# Side-chain replacements in a minibinder against a Vibrio peptidoglycan-binding domain-containing protein

Target sequence, possibly one domain of the protein: MGLKIRGSVGINGTNSKNDVKAVQQFLNDNQKRIGFTRLLVVDGSLGRSPHLSKTVEAIKVCQRKLLYMVKPDGRIDVNGKTHRKLNGLPSNSSVKMILMMLKS

Starting binder, 77 residues: SHENESPAEYQRRMNREAREMALKVSRAIKAMRSARKRRMAKRMLAKWLAGFGLTFSIRRGKLSLFDKNGNELFADQ

The site on this Vibrio peptidoglycan-binding domain-containing protein had two parts. In one, the target's basic Arg33 and Lys65, with Ile34, Leu66 and Tyr68, met the beginning of binder helix 1, beside the binder's N-terminal loop. In the other, the target's Pro90 loop led into a largely hydrophobic helix bearing Val95, Ile98, Met101 and Leu102, which met both binder helices.

All structures and binding outcomes here were computed, not measured. Each trial was built on, and compared with, the best design so far, called the reference. Replacements came in pairs, so neither member's effect was isolated.

## Trial 1: Y10L/M21Q

In binder helix 1, Tyr10 lay against target Ile34, Lys65 and Leu66, and Met21 against target Val95. Replacing them was predicted to strengthen binding, and the pair became part of the reference.

Leu10 kept target Lys65 and Leu66, while Gln21 only grazed Val95. Binder Val25 gained target Val95, binder Ala31 took over from Ala28 at target Leu102, and binder Lys37 hydrogen-bonded to the target's Ser104 backbone. The helices may have settled better along the hydrophobic patch.

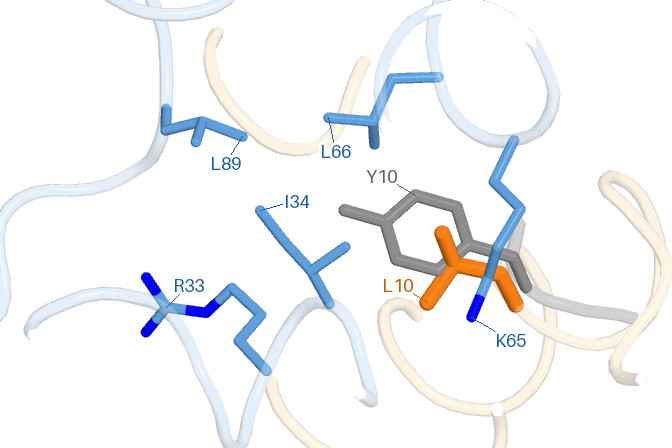
Y10L, with the old side chain gray, the new one orange, and target Arg33, Ile34, Lys65, Leu66 and Leu89 blue. Here and below, any dashes link polar atoms that lie close in one sampled model; the discussion ignores those that don't recur across predictions.

## Trial 2: R13S/F52N

Binder Arg13 hydrogen-bonded to the target's Arg33 backbone, close to the like charge of target Lys65, and Phe52 in helix 2 covered target Pro90. Predicted binding weakened sharply. The variant could not be placed reliably; serine probably lacked the reach for that bond, and asparagine offered proline little nonpolar surface.

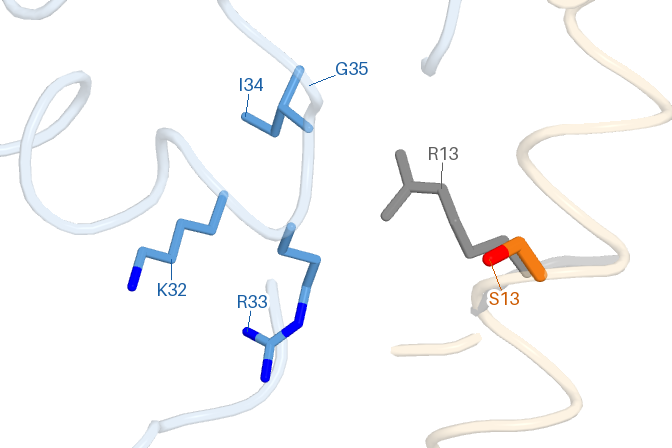
R13S laid onto the reference pose, near target Arg33 and Gly35.

## Trial 3: Q11T/M14V

On binder helix 1, Gln11 brushed target Tyr68 and Met14 rested against target Arg33. These replacements were predicted to weaken binding greatly, and no dependable complex emerged. Both new side chains are short and β-branched, which may have cost reach and helix stability.

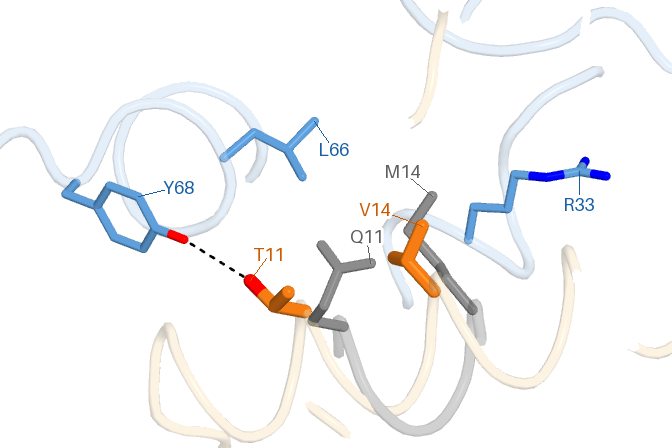
M14V and Q11T with target Arg33, Leu66 and Tyr68.

## Trial 4: S1Y/E17Q

The binder's Ser1 had no steady partner, whereas its Glu17 formed a salt bridge with target Arg33. Modelled binding became much weaker, with the arrangement uncertain. Neutralizing the glutamate is a plausible cause, although the bulky terminal tyrosine cannot be excluded.

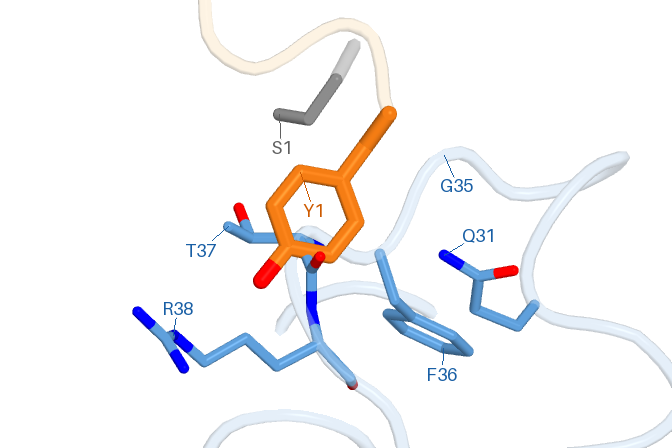
S1Y superimposed on the reference pose, near target Gly35, Phe36 and Thr37.

## Trial 5: A41L/G51M

In binder helix 2, Ala41 lightly touched target Ile98 and Met101, and Gly51 skimmed target Gly88 and Pro90. Enlarging both was predicted to weaken binding severely. No trustworthy pose resulted, but these small residues may have been what let the helix approach closely.

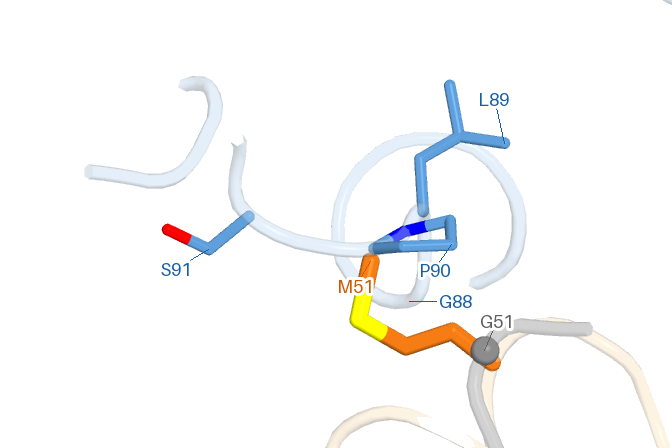
G51M laid onto the reference pose, beside target Gly88 through Ser91.

## Trial 6: M32N/W48Q

Met32, in the loop between the binder helices, contacted target Met101. Binder Trp48 covered target Pro90, Ser94 and Val95 and hydrogen-bonded to the Ser91 backbone. The pair was predicted to strengthen binding greatly and was carried forward, joining Y10L/M21Q in the reference.

Asn32 lay against target Leu102 and hydrogen-bonded to its backbone. Gln48 gave up target Val95 but kept the Ser91 bond and added one to Ser94. Binder Met14 also reached target Pro90, and binder Ala41 replaced Ala31 at target Leu102. Amides probably suited these spots because serine hydroxyls and exposed backbone offer hydrogen-bond partners at the borders of the hydrophobic patch.

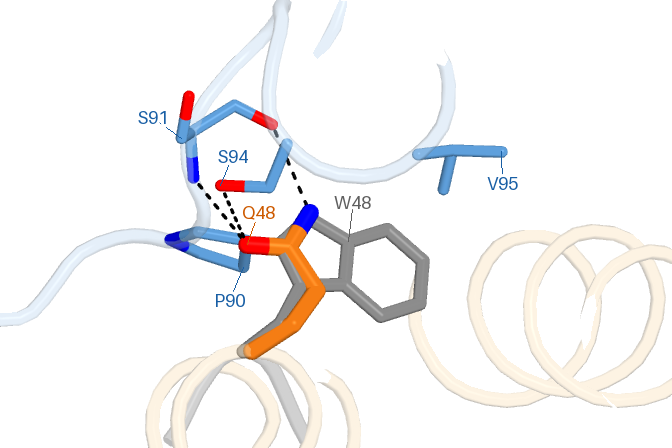
W48Q with target Pro90, Ser91, Ser94 and Val95.

## Trial 7: A8V/E17I

Binder Ala8 made glancing contact with target Tyr68, and Glu17 still paired with target Arg33. The prediction was for far weaker binding, without a settled pose. Isoleucine, like glutamine earlier, cannot form the salt bridge, which again suggested that the charge mattered.

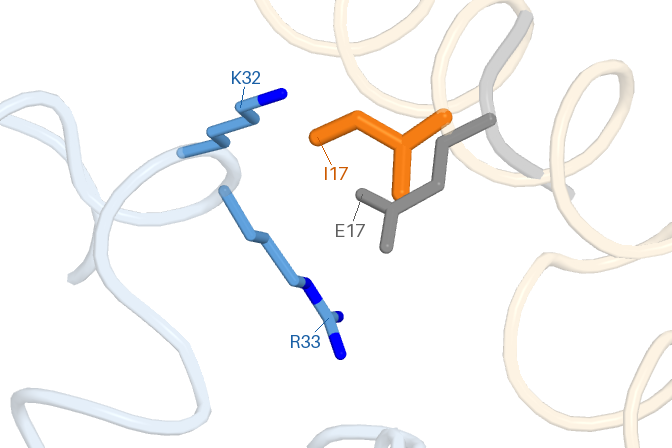
E17I beside target Lys32 and Arg33.

## Trial 8: A28V/F52L

The binder's Ala28 just reached target Leu99 and Leu102, while its Phe52 sat on target Pro90. The replacements were predicted to weaken binding substantially.

Yet Val28 engaged both target leucines, Leu52 retained Pro90, and binder Met14 gained target Leu66 and Leu89. Farther off, binder Glu3 lost its hydrogen bond to target Thr37, and binder Glu5 its salt bridge to target Lys65. A shift in seating may have traded polar contacts for packing.

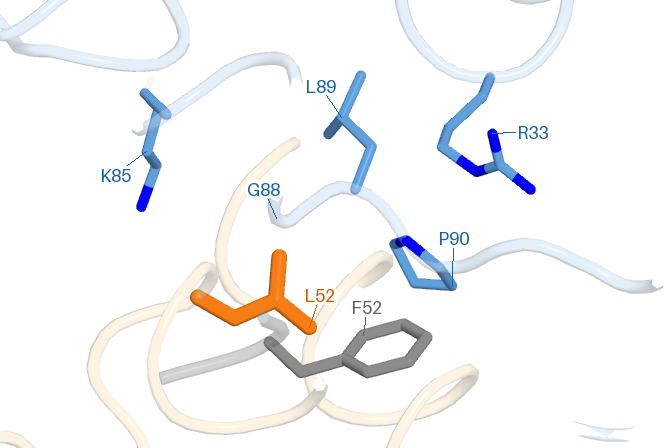
F52L with target Arg33, Gly88, Leu89 and Pro90.

## Trial 9: R13E/Q21Y

Binder Arg13 bonded to the target's Arg33 backbone, and Gln21 now rested on target Val95. Computed binding weakened greatly, leaving no reliable placement. Glutamate might have eased repulsion from target Lys65, but its side chain cannot donate a hydrogen bond to a backbone carbonyl. Tyrosine may also have been too bulky.

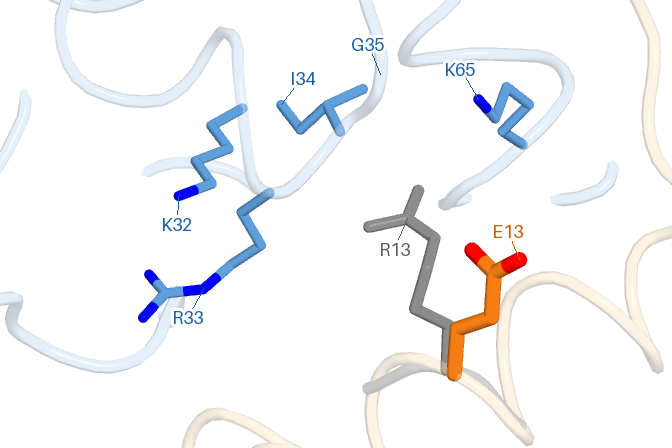
R13E overlaid on the reference pose, with target Arg33 and Lys65.

## Trial 10: S1Q/R13D

In this reference, binder Ser1 hydrogen-bonded to target Thr37, and Arg13 to the target's Arg33 backbone. Changing both was predicted to weaken binding markedly. Neither new residue found a steady partner, and binder His2 and Pro7 lost contacts with target Lys65. Arginine's reach and hydrogen bond apparently outweighed any charge penalty.

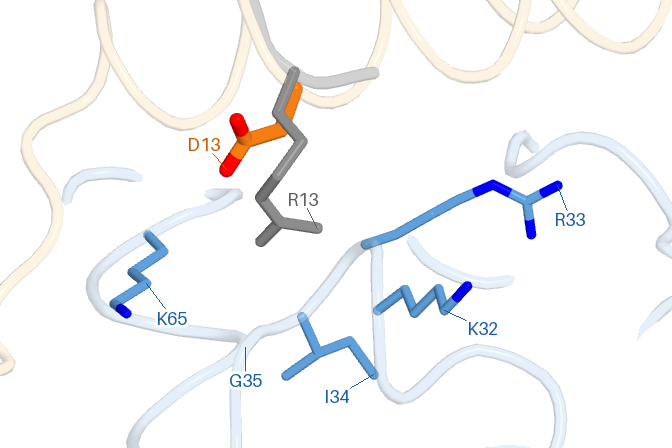
R13D near target Arg33, Gly35 and Lys65.

## Trial 11: Q21N/F52M

Binder Gln21 and Phe52 contacted target Val95 and Pro90, respectively. Much weaker binding was predicted, although Asn21 and Met52 kept those partners and Met52 added target Gly88.

As in trial 8, binder Met14 gained packing while Glu3 and Glu5 lost their bonds to target Thr37 and Lys65. Both trials removed Phe52, suggesting that its ring helped set the binder's orientation.

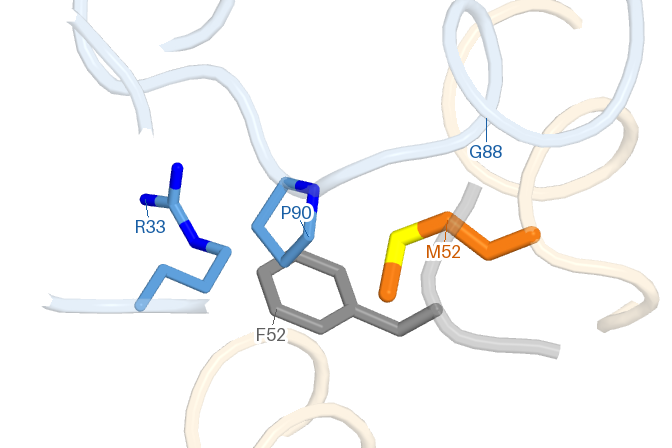
F52M with target Arg33, Gly88 and Pro90.

## Trial 12: L10I/A28V

Binder Leu10 lay across target Lys65 and Leu66, and Ala28 at the fringe of target Leu99 and Leu102. This pair was predicted to weaken binding considerably. Val28 again met both leucines, but Ile10 lost target Leu66, and binder Glu3, Glu5 and Pro7 lost contacts with target Thr37 or Lys65. Branching near the backbone at either position may have displaced helix 1.

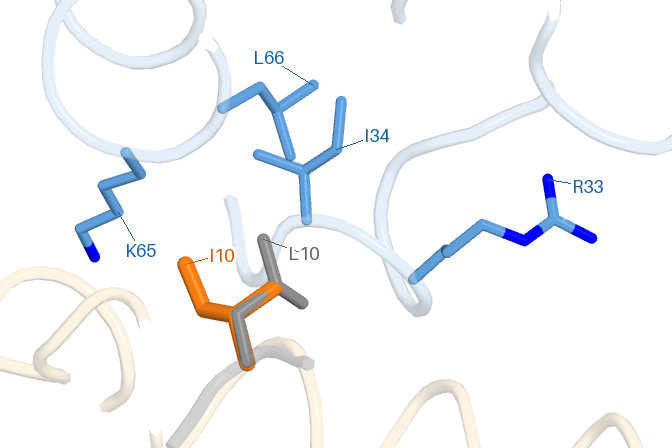
L10I with target Arg33, Ile34, Lys65 and Leu66.

## Trial 13: Q21W/A28F

Aromatic rings replaced binder Gln21, which touched target Val95, and Ala28, which grazed target Leu99 and Leu102. Expected binding weakened steeply, and the complex was poorly defined. Although this surface is hydrophobic, there was probably too little room for the rings.

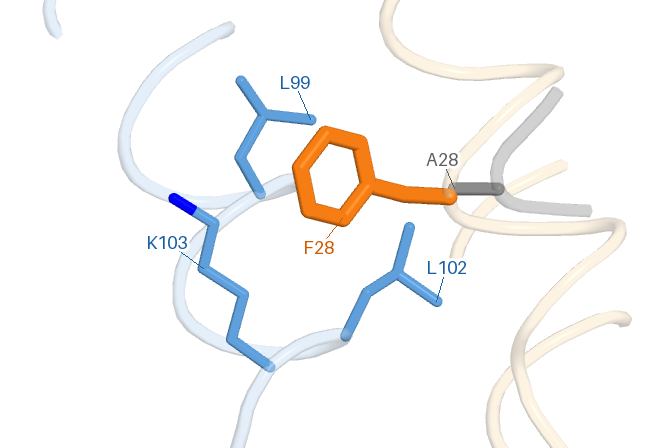
A28F beside target Leu99, Leu102 and Lys103.

## Trial 14: L10A/E17P

The binder's Leu10 contacted target Lys65 and Leu66, and its Glu17 bridged to target Arg33. Their replacement was predicted to weaken binding drastically, with no credible pose. Alanine presumably sacrificed packing, while proline removed the charge and may have kinked helix 1.

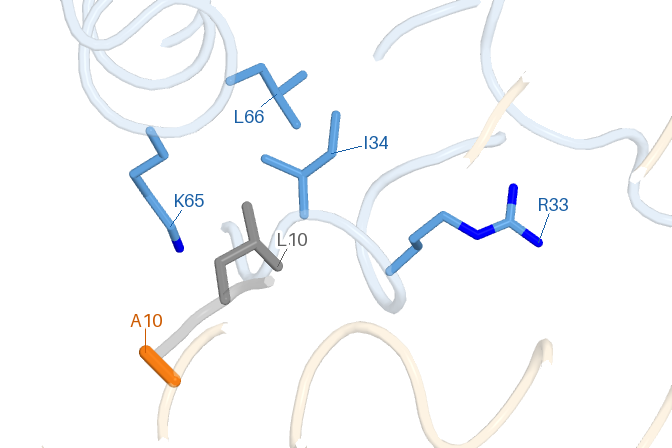
L10A laid onto the reference pose, with target Lys65 and Leu66.

## Trial 15: H2S/L10E

Binder His2 touched target Gly35 and made a backbone hydrogen bond to target Lys65, while Leu10 leaned on target Lys65 and Leu66. Binding was predicted to be far weaker.

Ser2 kept only the backbone bond. Glu10 made marginal contact, and binder Glu5 and Pro7 lost interactions with target Lys65. Gains elsewhere, including a bond from binder Gln21 to target Asn92, did not compensate. Position 10 seemed to need nonpolar packing despite its basic neighbours.

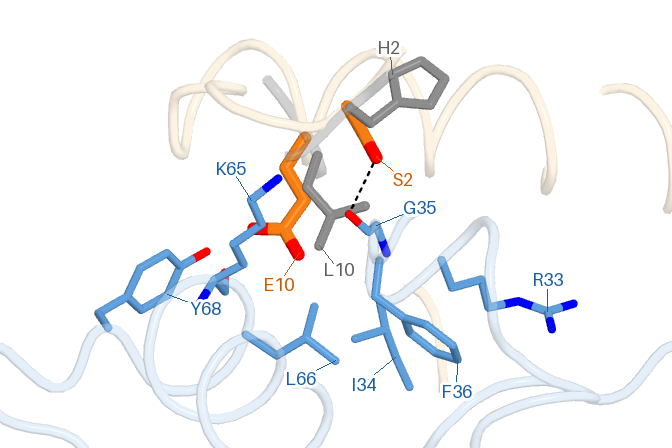
L10E and H2S with target Arg33, Gly35, Lys65 and Leu66.

## Trial 16: H2R/V25E

Binder His2 lay by target Gly35 and Lys65, and Val25 nestled against target Val95 and Ile98. The pair greatly weakened predicted binding and left the pose unresolved. Burying a carboxylate in the hydrophobic patch was probably costly, and arginine added positive charge near target Lys65.

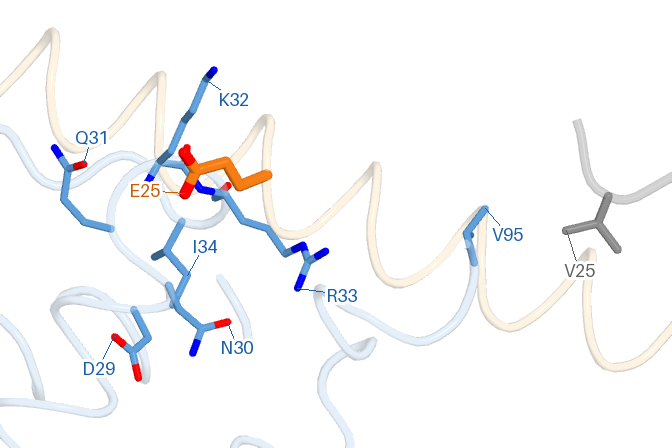
V25E superimposed on the reference pose, with target Asp29 through Ile34 and Val95.

## Trial 17: A28L/L45I

Both binder residues made only light contact, Ala28 with target Leu99 and Leu102, and Leu45 with target Ile98. A large weakening of binding was predicted. No reliable contacts were available to explain it, though crowding at position 28 would fit the earlier trials.

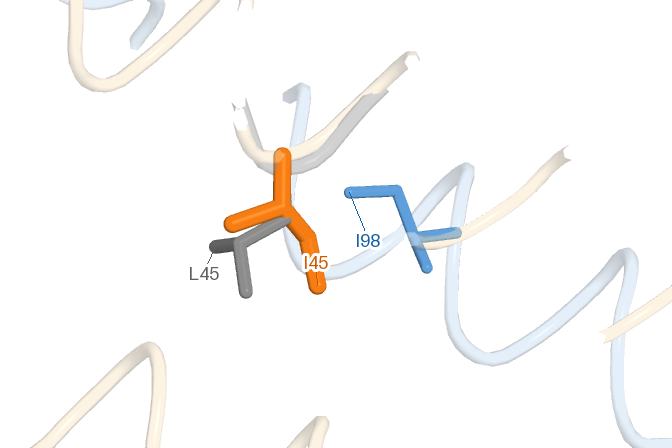
L45I overlaid on the reference pose, beside target Ile98.

## Trial 18: L10E/Q21H

Binder Leu10 adjoined target Lys65 and Leu66, and Gln21 adjoined target Val95. The replacements were predicted to weaken binding heavily, and the binder's position became uncertain. Glutamate again looked a poor substitute for leucine, although histidine may have contributed.

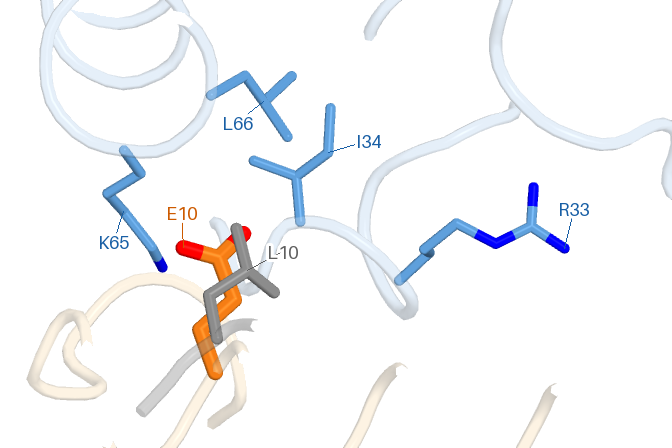
L10E laid onto the reference pose, near target Arg33, Lys65 and Leu66.

## Trial 19: P7E/A28P

Early in binder helix 1, Pro7 sat against target Lys65 and Tyr68; late in it, Ala28 brushed target Leu99 and Leu102. Modelled binding was far weaker, with no clear pose. Losing the first ring may have cost packing, while the new proline probably distorted the helix.

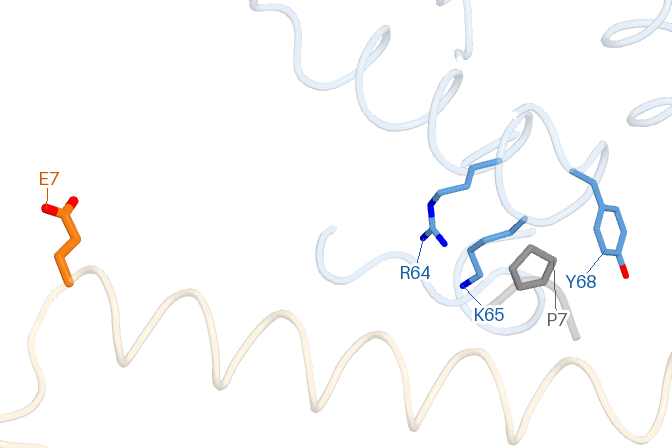
P7E overlaid on the reference pose, with target Arg64, Lys65 and Tyr68.

## The final design and what the target wants

The best design came from trial 6 and carried Y10L/M21Q/M32N/W48Q, together predicted to strengthen binding greatly over the start.

Final binder: SHENESPAELQRRMNREAREQALKVSRAIKANRSARKRRMAKRMLAKQLAGFGLTFSIRRGKLSLFDKNGNELFADQ

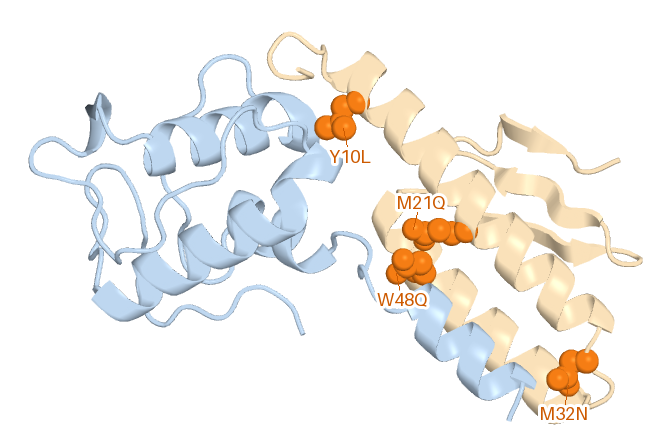
The final complex, with the target pale blue, the binder pale orange and the side chains changed by Y10L/M21Q/M32N/W48Q as orange spheres.

At the basic patch, the predictions favor acidic binder residues at 5 and 17 for target Lys65 and Arg33, a long hydrogen-bond donor at 13, and nonpolar packing from Pro7 and Leu10. They also favor keeping the binder's N-terminal loop bonded to target Thr37 and Lys65.

Along the hydrophobic helix, they favor nonpolar binder Val25, Met40 and Met44, with small residues at 28 and perhaps 41. Amides at binder positions 21, 32 and 48 suit the margins, and aromatic Phe52, perhaps helped by a small neighbour at 51, suits target Pro90.

With the caution that every replacement had a partner, the predictions argue against acids at binder positions 10, 13 and 25, rings at 21, and proline well inside helix 1. They also disfavor extra hydrophobic contact gained at the expense of the N-terminal loop's polar bonds.